The target is the transcriptional regulator MraZ from Akkermansiaceae, and the binder is an 80-residue minibinder.

Target sequence: MNSVSTVMFTGNVTHKLDPKSRVAIPANWRDAQGAMLWIIETRNEGYPILKCYTKESFEEMVNGVRSYAESRGFEPIQTNQYIGTIIGMSFQAEVSSQGKLLIPKPQRERMRLTDTAAIVGRGTYFEIWEPADFEATKTPEALAKLELDKVFGILS
Starting binder sequence: SSYADEMYDLMNQIAAKEREMEENGSSEESERELRELVRELEHLIREDKETGFELLFEFMAEKGPEFAEIAAWLIIDVLP

Modelled complex:
Amino acid sequence: MNSVSTVMFTGNVTHKLDPKSRVAIPANWRDAQGAMLWIIETRNEGYPILKCYTKESFEEMVNGVRSYAESRGFEPIQTNQYIGTIIGMSFQAEVSSQGKLLIPKPQRERMRLTDTAAIVGRGTYFEIWEPADFEATKTPEALAKLELDKVFGILS
Amino acid sequence: SSYADEMYDLMNQIAAKEREMEENGSSEESERELRELVRELEHLIREDKETGFELLFEFMAEKGPEFAEIAAWLIIDVLP
């Protein structure tokens, strides 16, 4: 029996990047400390971000994509192409013994990171954002576009 | 004509914007324009996930690797 996924990463902080372009990962996120992470450069609300997974949560996400494709009747070759693209977009990085994660230069440039980064918990994974982009997703107009009533189902 | 036409119109605009940015370099304006197109496509896919993902896959297969990253972004963002 596989373990039920647990909420590992909650809350958010904005931390400085050090001169080596590393950012501190919250110390109380114990599953990230000293861990090898699987990281995907992607977009959320069109903003470029990093999604950072543990090995287990990355595998769970990939398995979820596979299961969805199969449930929609995609052929195995097509499903494997989707999975291969996701894996090929990912890279691995270690959170150091001091709790620091290097954000590589290509990613920093595309995300327009300069001296700070927002570190955002999402339960089984966390995200890294340019802070101004993250704040832009929290405006009343942006929140209305998330269609929160549809997501939570109260008025359906 | 309506949903499929809208999907292909957006996907073609995104592909053209990416080529423009690759050839001419990125700017704050071009990044903002790309962001809005991607968000519009995301919302359109959410209206009909089954059809939207099928069309996204067809477009990805037609265009090859140039569109593959955007398709993967949408799968990862929308599917869960």

Every structure, contact and verdict on binding in this text comes from computation; none of it has been measured in an experiment.

The first design carries the mutation P80Q, in the loop that ends the binder. The modelled interaction gets stronger, and P80Q is carried forward. In the starting design, P80 has no steady contact with the target. Q80 hydrogen-bonds to the target's Y53 and packs against Y53, M61 and Y125. A likely reason is that glutamine brings a polar group that proline lacks, along with a longer chain that can lie against the tyrosines. K49 of the binder also gains a hydrogen bond from its backbone to the target's Y68.

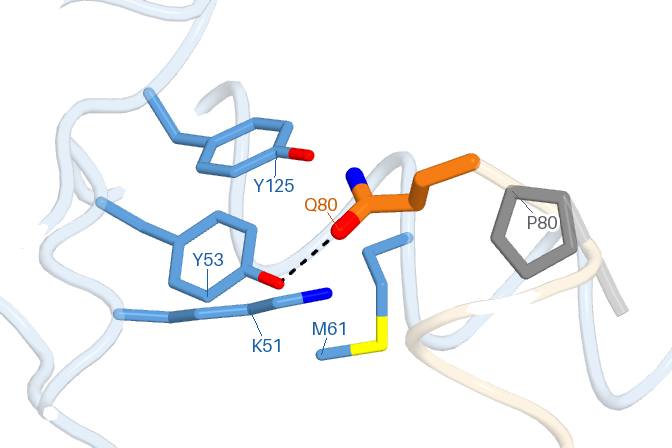
Close-up of P80Q, with the old side chain in gray, the new one in orange and the target's K51, Y53, M61 and Y125 in blue. Only one of the repeated predictions is pictured each time, with dashes for its possible hydrogen bonds; some don't hold up in repeat predictions, and the text doesn't count them.

The next design adds F53L, in the binder's third helix. The modelled interaction stays about as strong as before, so the best design so far keeps F53. Phenylalanine packs on the target's Y68, and so does the leucine that replaces it. F57 now touches Y68 as well, while the K49 backbone hydrogen bond to that tyrosine disappears. Both side chains are greasy and fairly large, which probably explains why Y68 accepts either one.

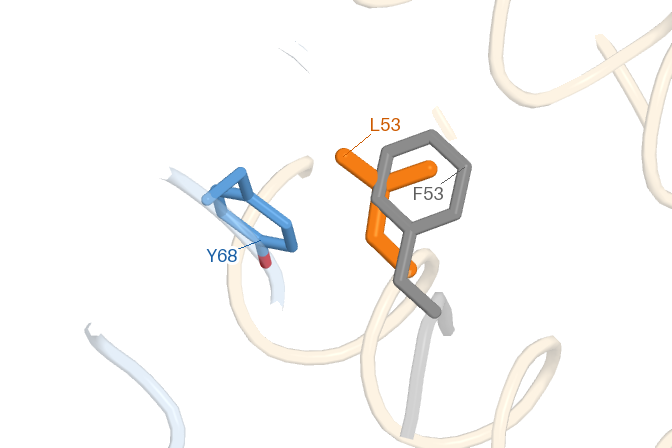
Close-up of F53L beside the target's Y68.

R35H alters the second helix, where R35 lies against G46 and Y47 in a loop and the adjoining strand of the target. This mutation leaves the modelled interaction essentially unchanged and is not kept. H35 rests on the same two residues, and the only listed loss is the K49 backbone hydrogen bond to Y68, far from the mutation. It seems that contact with G46 and Y47 doesn't depend on arginine's full length here.

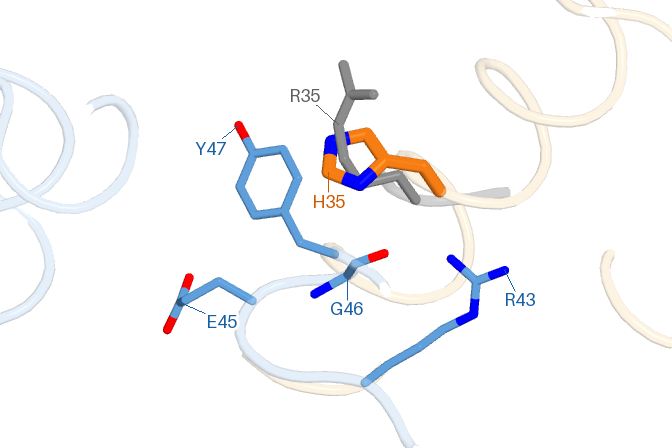
Close-up of R35H, with the target's R43, E45, G46 and Y47.

In the fourth helix, I76Y replaces a side chain that sits among the target's I40, K51, M61 and I86. The modelled interaction becomes much weaker, and I76 stays. The isoleucine fills a mostly greasy spot. The model can't place the tyrosine there with any confidence, so none of the old contacts can be counted on. The simplest inference is one of size and polarity: a bulky ring bearing a hydroxyl fits poorly where a compact, greasy side chain fits well.

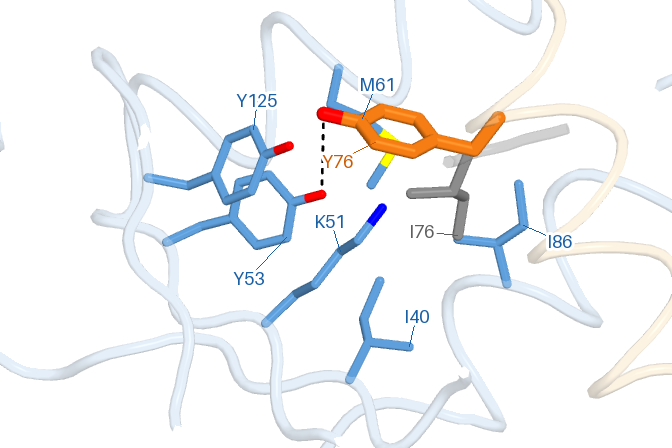
Close-up of I76Y, with the target's I40, K51, Y53, M61, I86 and Y125.

One position earlier in the same helix, I75V trims a side chain that packs on the target's V65. The modelled interaction gets stronger, and V75 joins the best design so far. Valine keeps the contact with V65 and adds one with Y82. Nearby, F57 reaches Q78 and D77 forms a hydrogen bond to N44, although the K49 backbone hydrogen bond to Y68 is lost. The smaller side chain may let the helix settle more closely, but the contacts alone can't prove it.

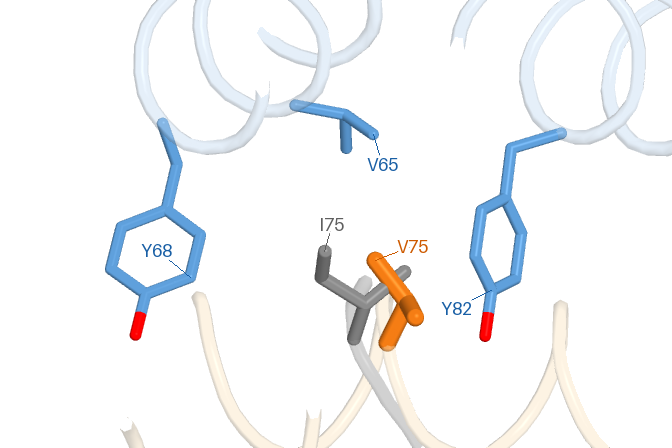
Close-up of I75V, with the target's V65, Y68 and Y82.

E42R reverses a charge in the second helix, next to the target's E45. It makes the modelled interaction weaker, so E42 remains. The glutamate's side chain hydrogen-bonds to the backbone of E45, even though the two acidic groups lie close together. R42 instead forms a salt bridge with E45. That looks like an improvement on paper, yet the binder's R39 loses its packing on E45, I76 its contact with T42, and D77 its hydrogen bond to N44. The new charge pair apparently doesn't repay those losses.

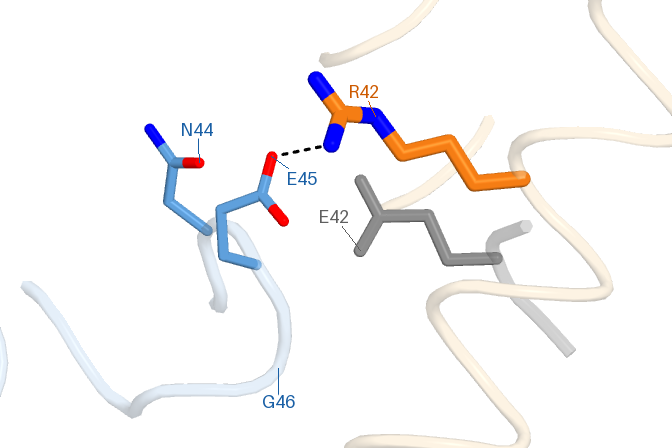
Close-up of E42R, with the target's N44, E45 and G46.

R35D returns to the position that rests on G46 and Y47, this time with a short, acidic side chain. The modelled interaction weakens, and R35 is retained. D35 gains a salt bridge with the target's R43 and still touches G46, but it no longer packs on Y47. F57 also loses Q78, and D77 its hydrogen bond to N44. Since histidine keeps both the G46 and Y47 contacts at no clear cost, the lost reach to Y47 is a plausible part of the problem.

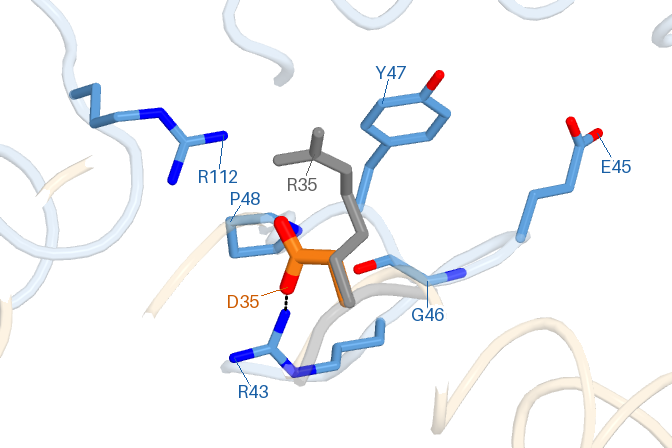
Close-up of R35D, with the target's R43, E45, G46, Y47, P48 and R112.

W73Y changes a large aromatic side chain in the fourth helix. With it, the modelled interaction gets weaker, and W73 stays in place. The tryptophan's side chain hydrogen-bonds to the backbone of the target's E41 and packs on T42, R43 and M89. Tyrosine keeps T42 and R43 but loses both the hydrogen bond and M89. Its smaller ring probably covers less of this surface. D77 also loses its contacts with N44, so the damage isn't confined to one residue.

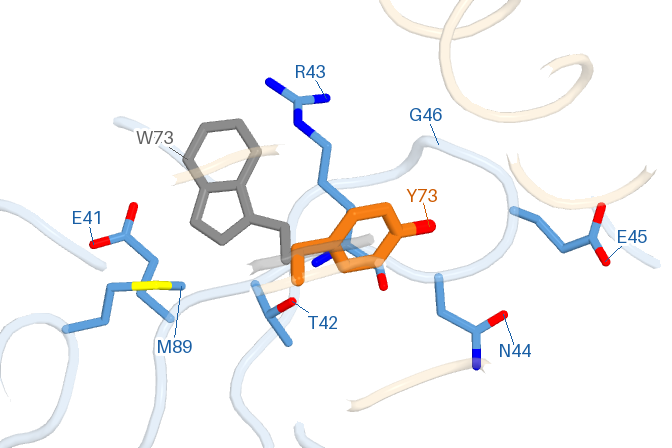
Close-up of W73Y, with the target's E41, T42, R43, N44, E45, G46 and M89.

The next design pairs two mutations in the fourth helix, W73L + D77H. Together they make the modelled interaction weaker, and neither is kept. L73 still packs on T42 and M89 but gives up R43 and the hydrogen bond to the backbone of E41. H77 keeps its hydrogen bond and packing with N44 but loses the salt bridge that D77 makes with K51. Replacing an acid with histidine removes a negative charge facing a lysine, which is a reasonable explanation for part of the loss. The pair can't show how much each mutation contributes.

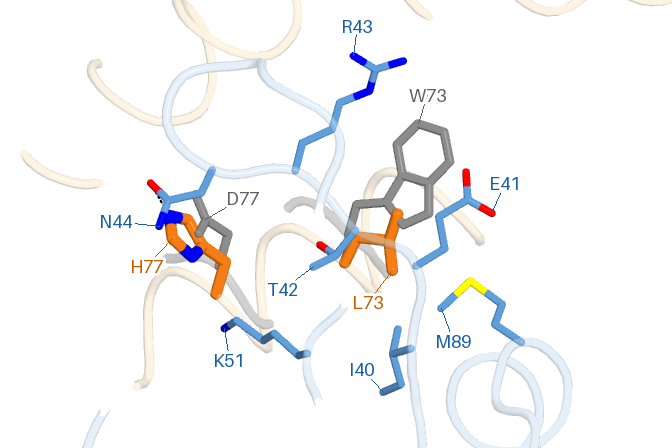
Close-up of W73L + D77H, with the target's I40, E41, T42, R43, N44, K51 and M89.

D77E makes the same acidic side chain one carbon longer. The modelled interaction becomes much stronger, and E77 enters the best design so far. D77 hydrogen-bonds to N44, packs on it and forms a salt bridge with K51. E77 keeps all of that, adds a hydrogen bond to T42, and packs on T42, R43 and K51 too. The gain comes despite the nearby like charge of the target's E127 and the loss of W73's contact with M89. Extra reach with the charge preserved is the likely reason.

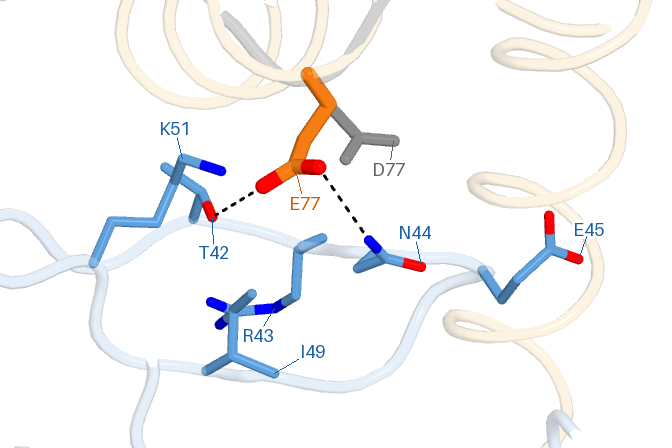
Close-up of D77E, with the target's T42, R43, N44, E45, I49 and K51.

L34M + E50D combines a mutation in the second helix with one at the third. The modelled interaction gets stronger, and both are carried forward. Neither L34 nor M34 has a steady contact with the target. E50 packs on R72 and forms a salt bridge with it; D50 preserves both and adds a hydrogen bond to Y68, while K49 now packs on Y68. The visible gains lie around D50, but without a design that separates the mutations, the credit can't be assigned to either.

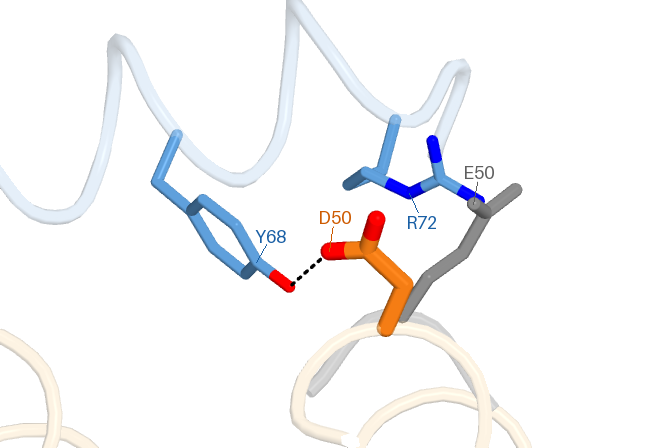
Close-up of E50D, with the target's Y68 and R72.

R35K + R39N makes two changes along the second helix. The modelled interaction gets weaker, and both arginines stay. K35 still packs on G46 and Y47, as arginine does. N39 still touches E45 but loses R39's salt bridge with it, since asparagine carries no charge. V38 also loses R43, and H43 loses its packing on E45. The missing charge pair is the clearest change, though the joint result doesn't isolate it.

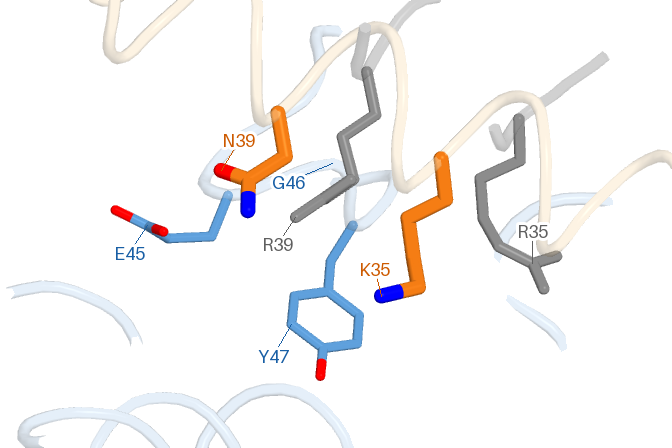
Close-up of R35K + R39N, with the target's E45, G46 and Y47.

A61Q lengthens a side chain in the third helix that has no steady contact with the target. The modelled interaction hardly changes, and A61 is kept. Q61 only grazes the target's Q78 and Q81. A polar chain making such light contact, probably still largely in water, would be expected to add little.

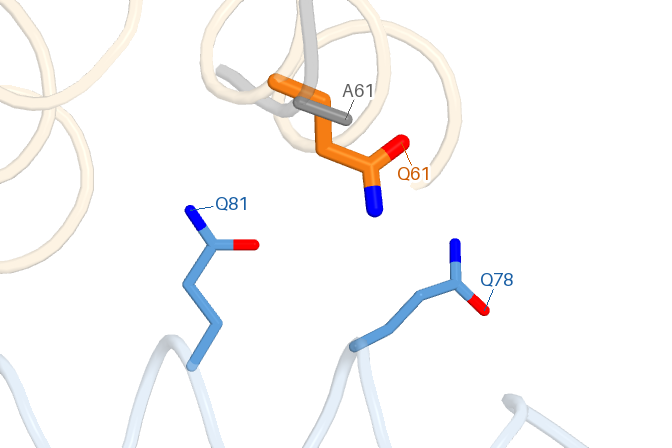
Close-up of A61Q, with the target's Q78 and Q81.

N24K places a positive charge in the first helix. The modelled interaction is about the same, and N24 remains. Neither side chain has a steady contact with the target, which fits the lack of effect.

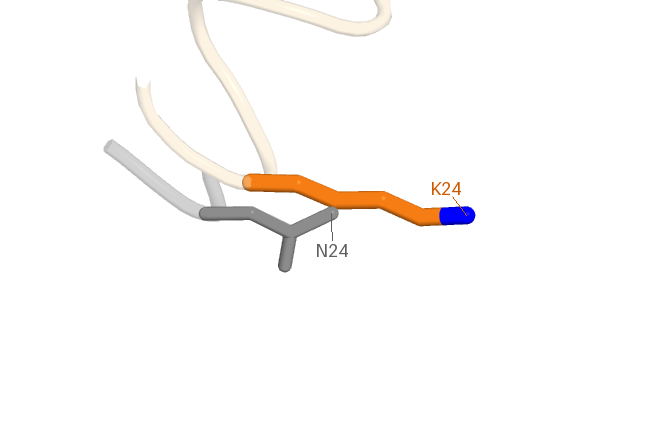
Close-up of N24K, where no target residue is close enough to be drawn.

R39E reverses the charge of the residue that forms a salt bridge with the target's E45. The modelled interaction weakens, and R39 is retained. E39 still packs on E45, but now two negative charges face each other. A new salt bridge with K145 doesn't make up for this, and V38 loses its contact with R43. Repulsion in place of attraction at E45 is the likely cause.

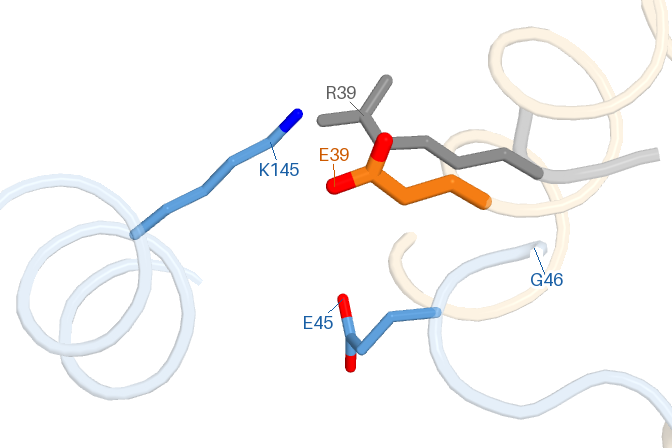
Close-up of R39E, with the target's E45, G46 and K145.

E77N puts a shorter, uncharged side chain where E77 meets the strands. The modelled interaction gets much weaker, and E77 stays. N77 has only a hydrogen bond to the backbone of R43; the hydrogen bonds to T42 and N44, the broad packing and the salt bridge with K51 are all gone. Q80 picks up a hydrogen bond to K51, which evidently isn't enough. Losing both charge and reach offers a simple explanation.

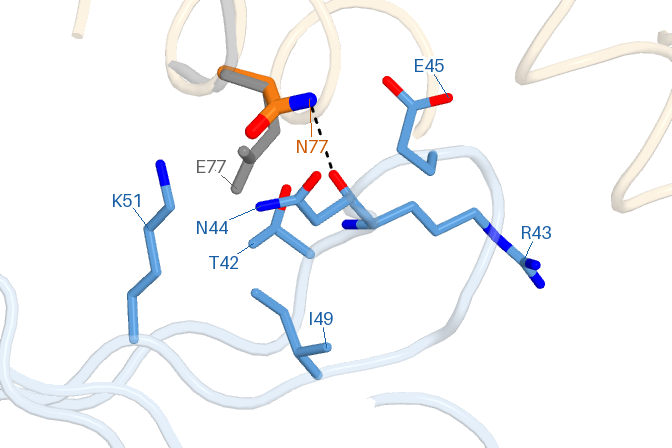
Close-up of E77N, with the target's T42, R43, N44, E45, I49 and K51.

H43F exchanges a polar ring in the second helix for a greasy one. The modelled interaction becomes weaker, so H43 is kept. The histidine hydrogen-bonds to E45 and packs on it, whereas F43 turns to I154 instead. Other contacts appear, including a salt bridge between the binder's E31 and the target's R43. However, E42 loses its hydrogen bond to the backbone of E45, and E54 its salt bridge with R72. Phenylalanine's side chain can't hydrogen-bond to E45, which probably contributes.

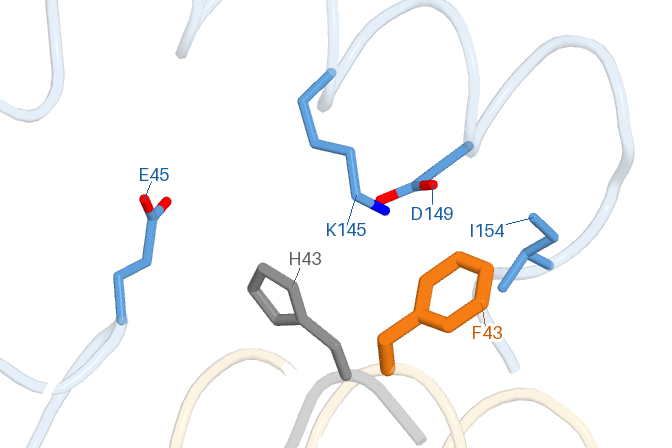
Close-up of H43F, with the target's E45, K145, D149 and I154.

E77D shortens the acid at position 77 again, now with M34 and D50 present. The modelled interaction gets weaker, and E77 holds its place. D77 retains the hydrogen bond to N44 and the salt bridge with K51, but loses the hydrogen bond to T42 and the packing on T42, R43 and K51. K49 also loses Y68, and I76 loses I40. Negative charge alone therefore seems insufficient; length matters as well.

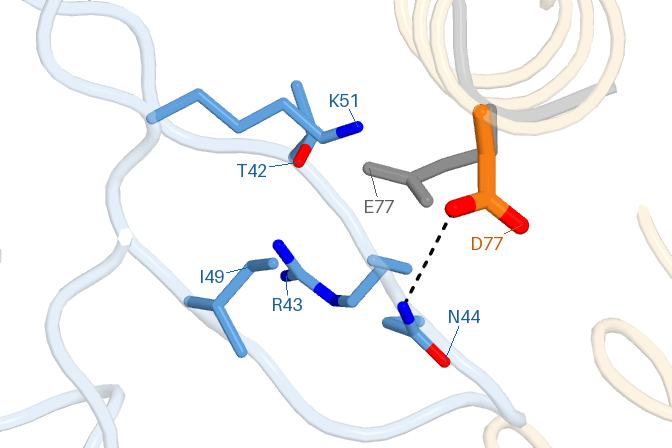
Close-up of E77D, with the target's T42, R43, N44, I49 and K51.

F57A cuts a large aromatic side chain in the third helix down to a methyl group. The modelled interaction is nearly unchanged, and F57 stays. The phenylalanine packs on Q78 and Y82. A57 still touches Y82, adds F74, and makes a hydrogen bond to Y82 through its backbone, while A68 gains contact with T85. These new contacts may offset the lost bulk.

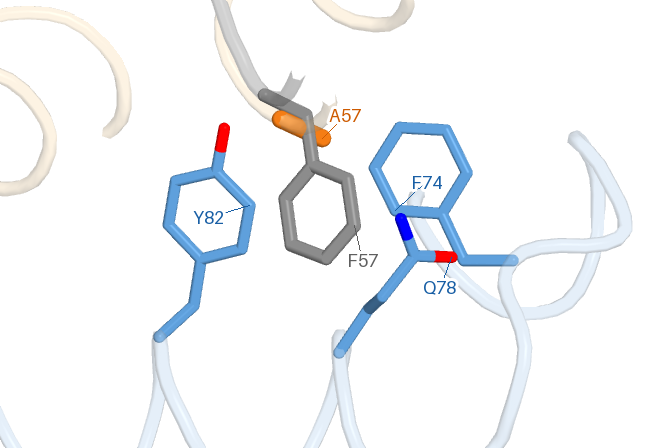
Close-up of F57A, with the target's F74, Q78 and Y82.

The best design overall is therefore the one carrying P80Q, I75V, D77E, L34M and E50D, and its modelled interaction is much stronger than that of the starting design.

Final binder sequence: SSYADEMYDLMNQIAAKEREMEENGSSEESEREMRELVRELEHLIREDKDTGFELLFEFMAEKGPEFAEIAAWLVIEVLQ

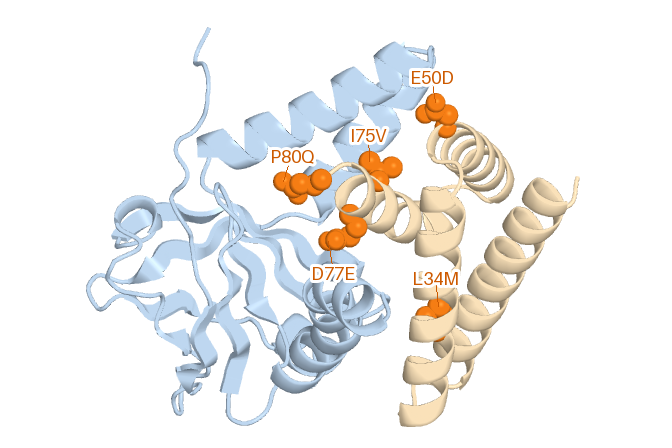
The whole final complex, with the target in pale blue, the binder in pale orange and the side chains that differ from the start as orange spheres.

Taken together, the predictions favor a binder whose fourth helix does most of the demanding work. Position 77 wants a side chain that is both negative and long: glutamate reaches T42, R43, N44 and K51, aspartate does less, and asparagine does far worse. Position 76 needs a compact, greasy residue among I40, M61 and I86, not a tyrosine. Position 75 favors valine over isoleucine against V65 and Y82. Position 73 favors tryptophan, which spans T42 and R43 and bonds to the backbone of E41; tyrosine is weaker there, and leucine is weaker when paired with D77H. At the end of the chain, glutamine at position 80 suits Y53 and Y125 better than proline.

The second helix has to suit E45. Arginine at 39 is favored over glutamate, and H43 over phenylalanine. Positive charge isn't welcome everywhere near E45, however, because E42 outperforms arginine through its bond to the backbone. At position 35, arginine and histidine serve about equally well against G46 and Y47, while aspartate should be avoided; lysine there was tried only alongside R39N, so its own effect is unknown.

In the third helix, an acid at position 50 pairs with R72. Aspartate looks promising, but its benefit can't be separated from that of L34M. Positions 53 and 57 are more forgiving, accepting leucine and alanine respectively with little predicted change. Additions at positions 24 and 61, where the target is barely within reach or out of reach, bring no clear gain.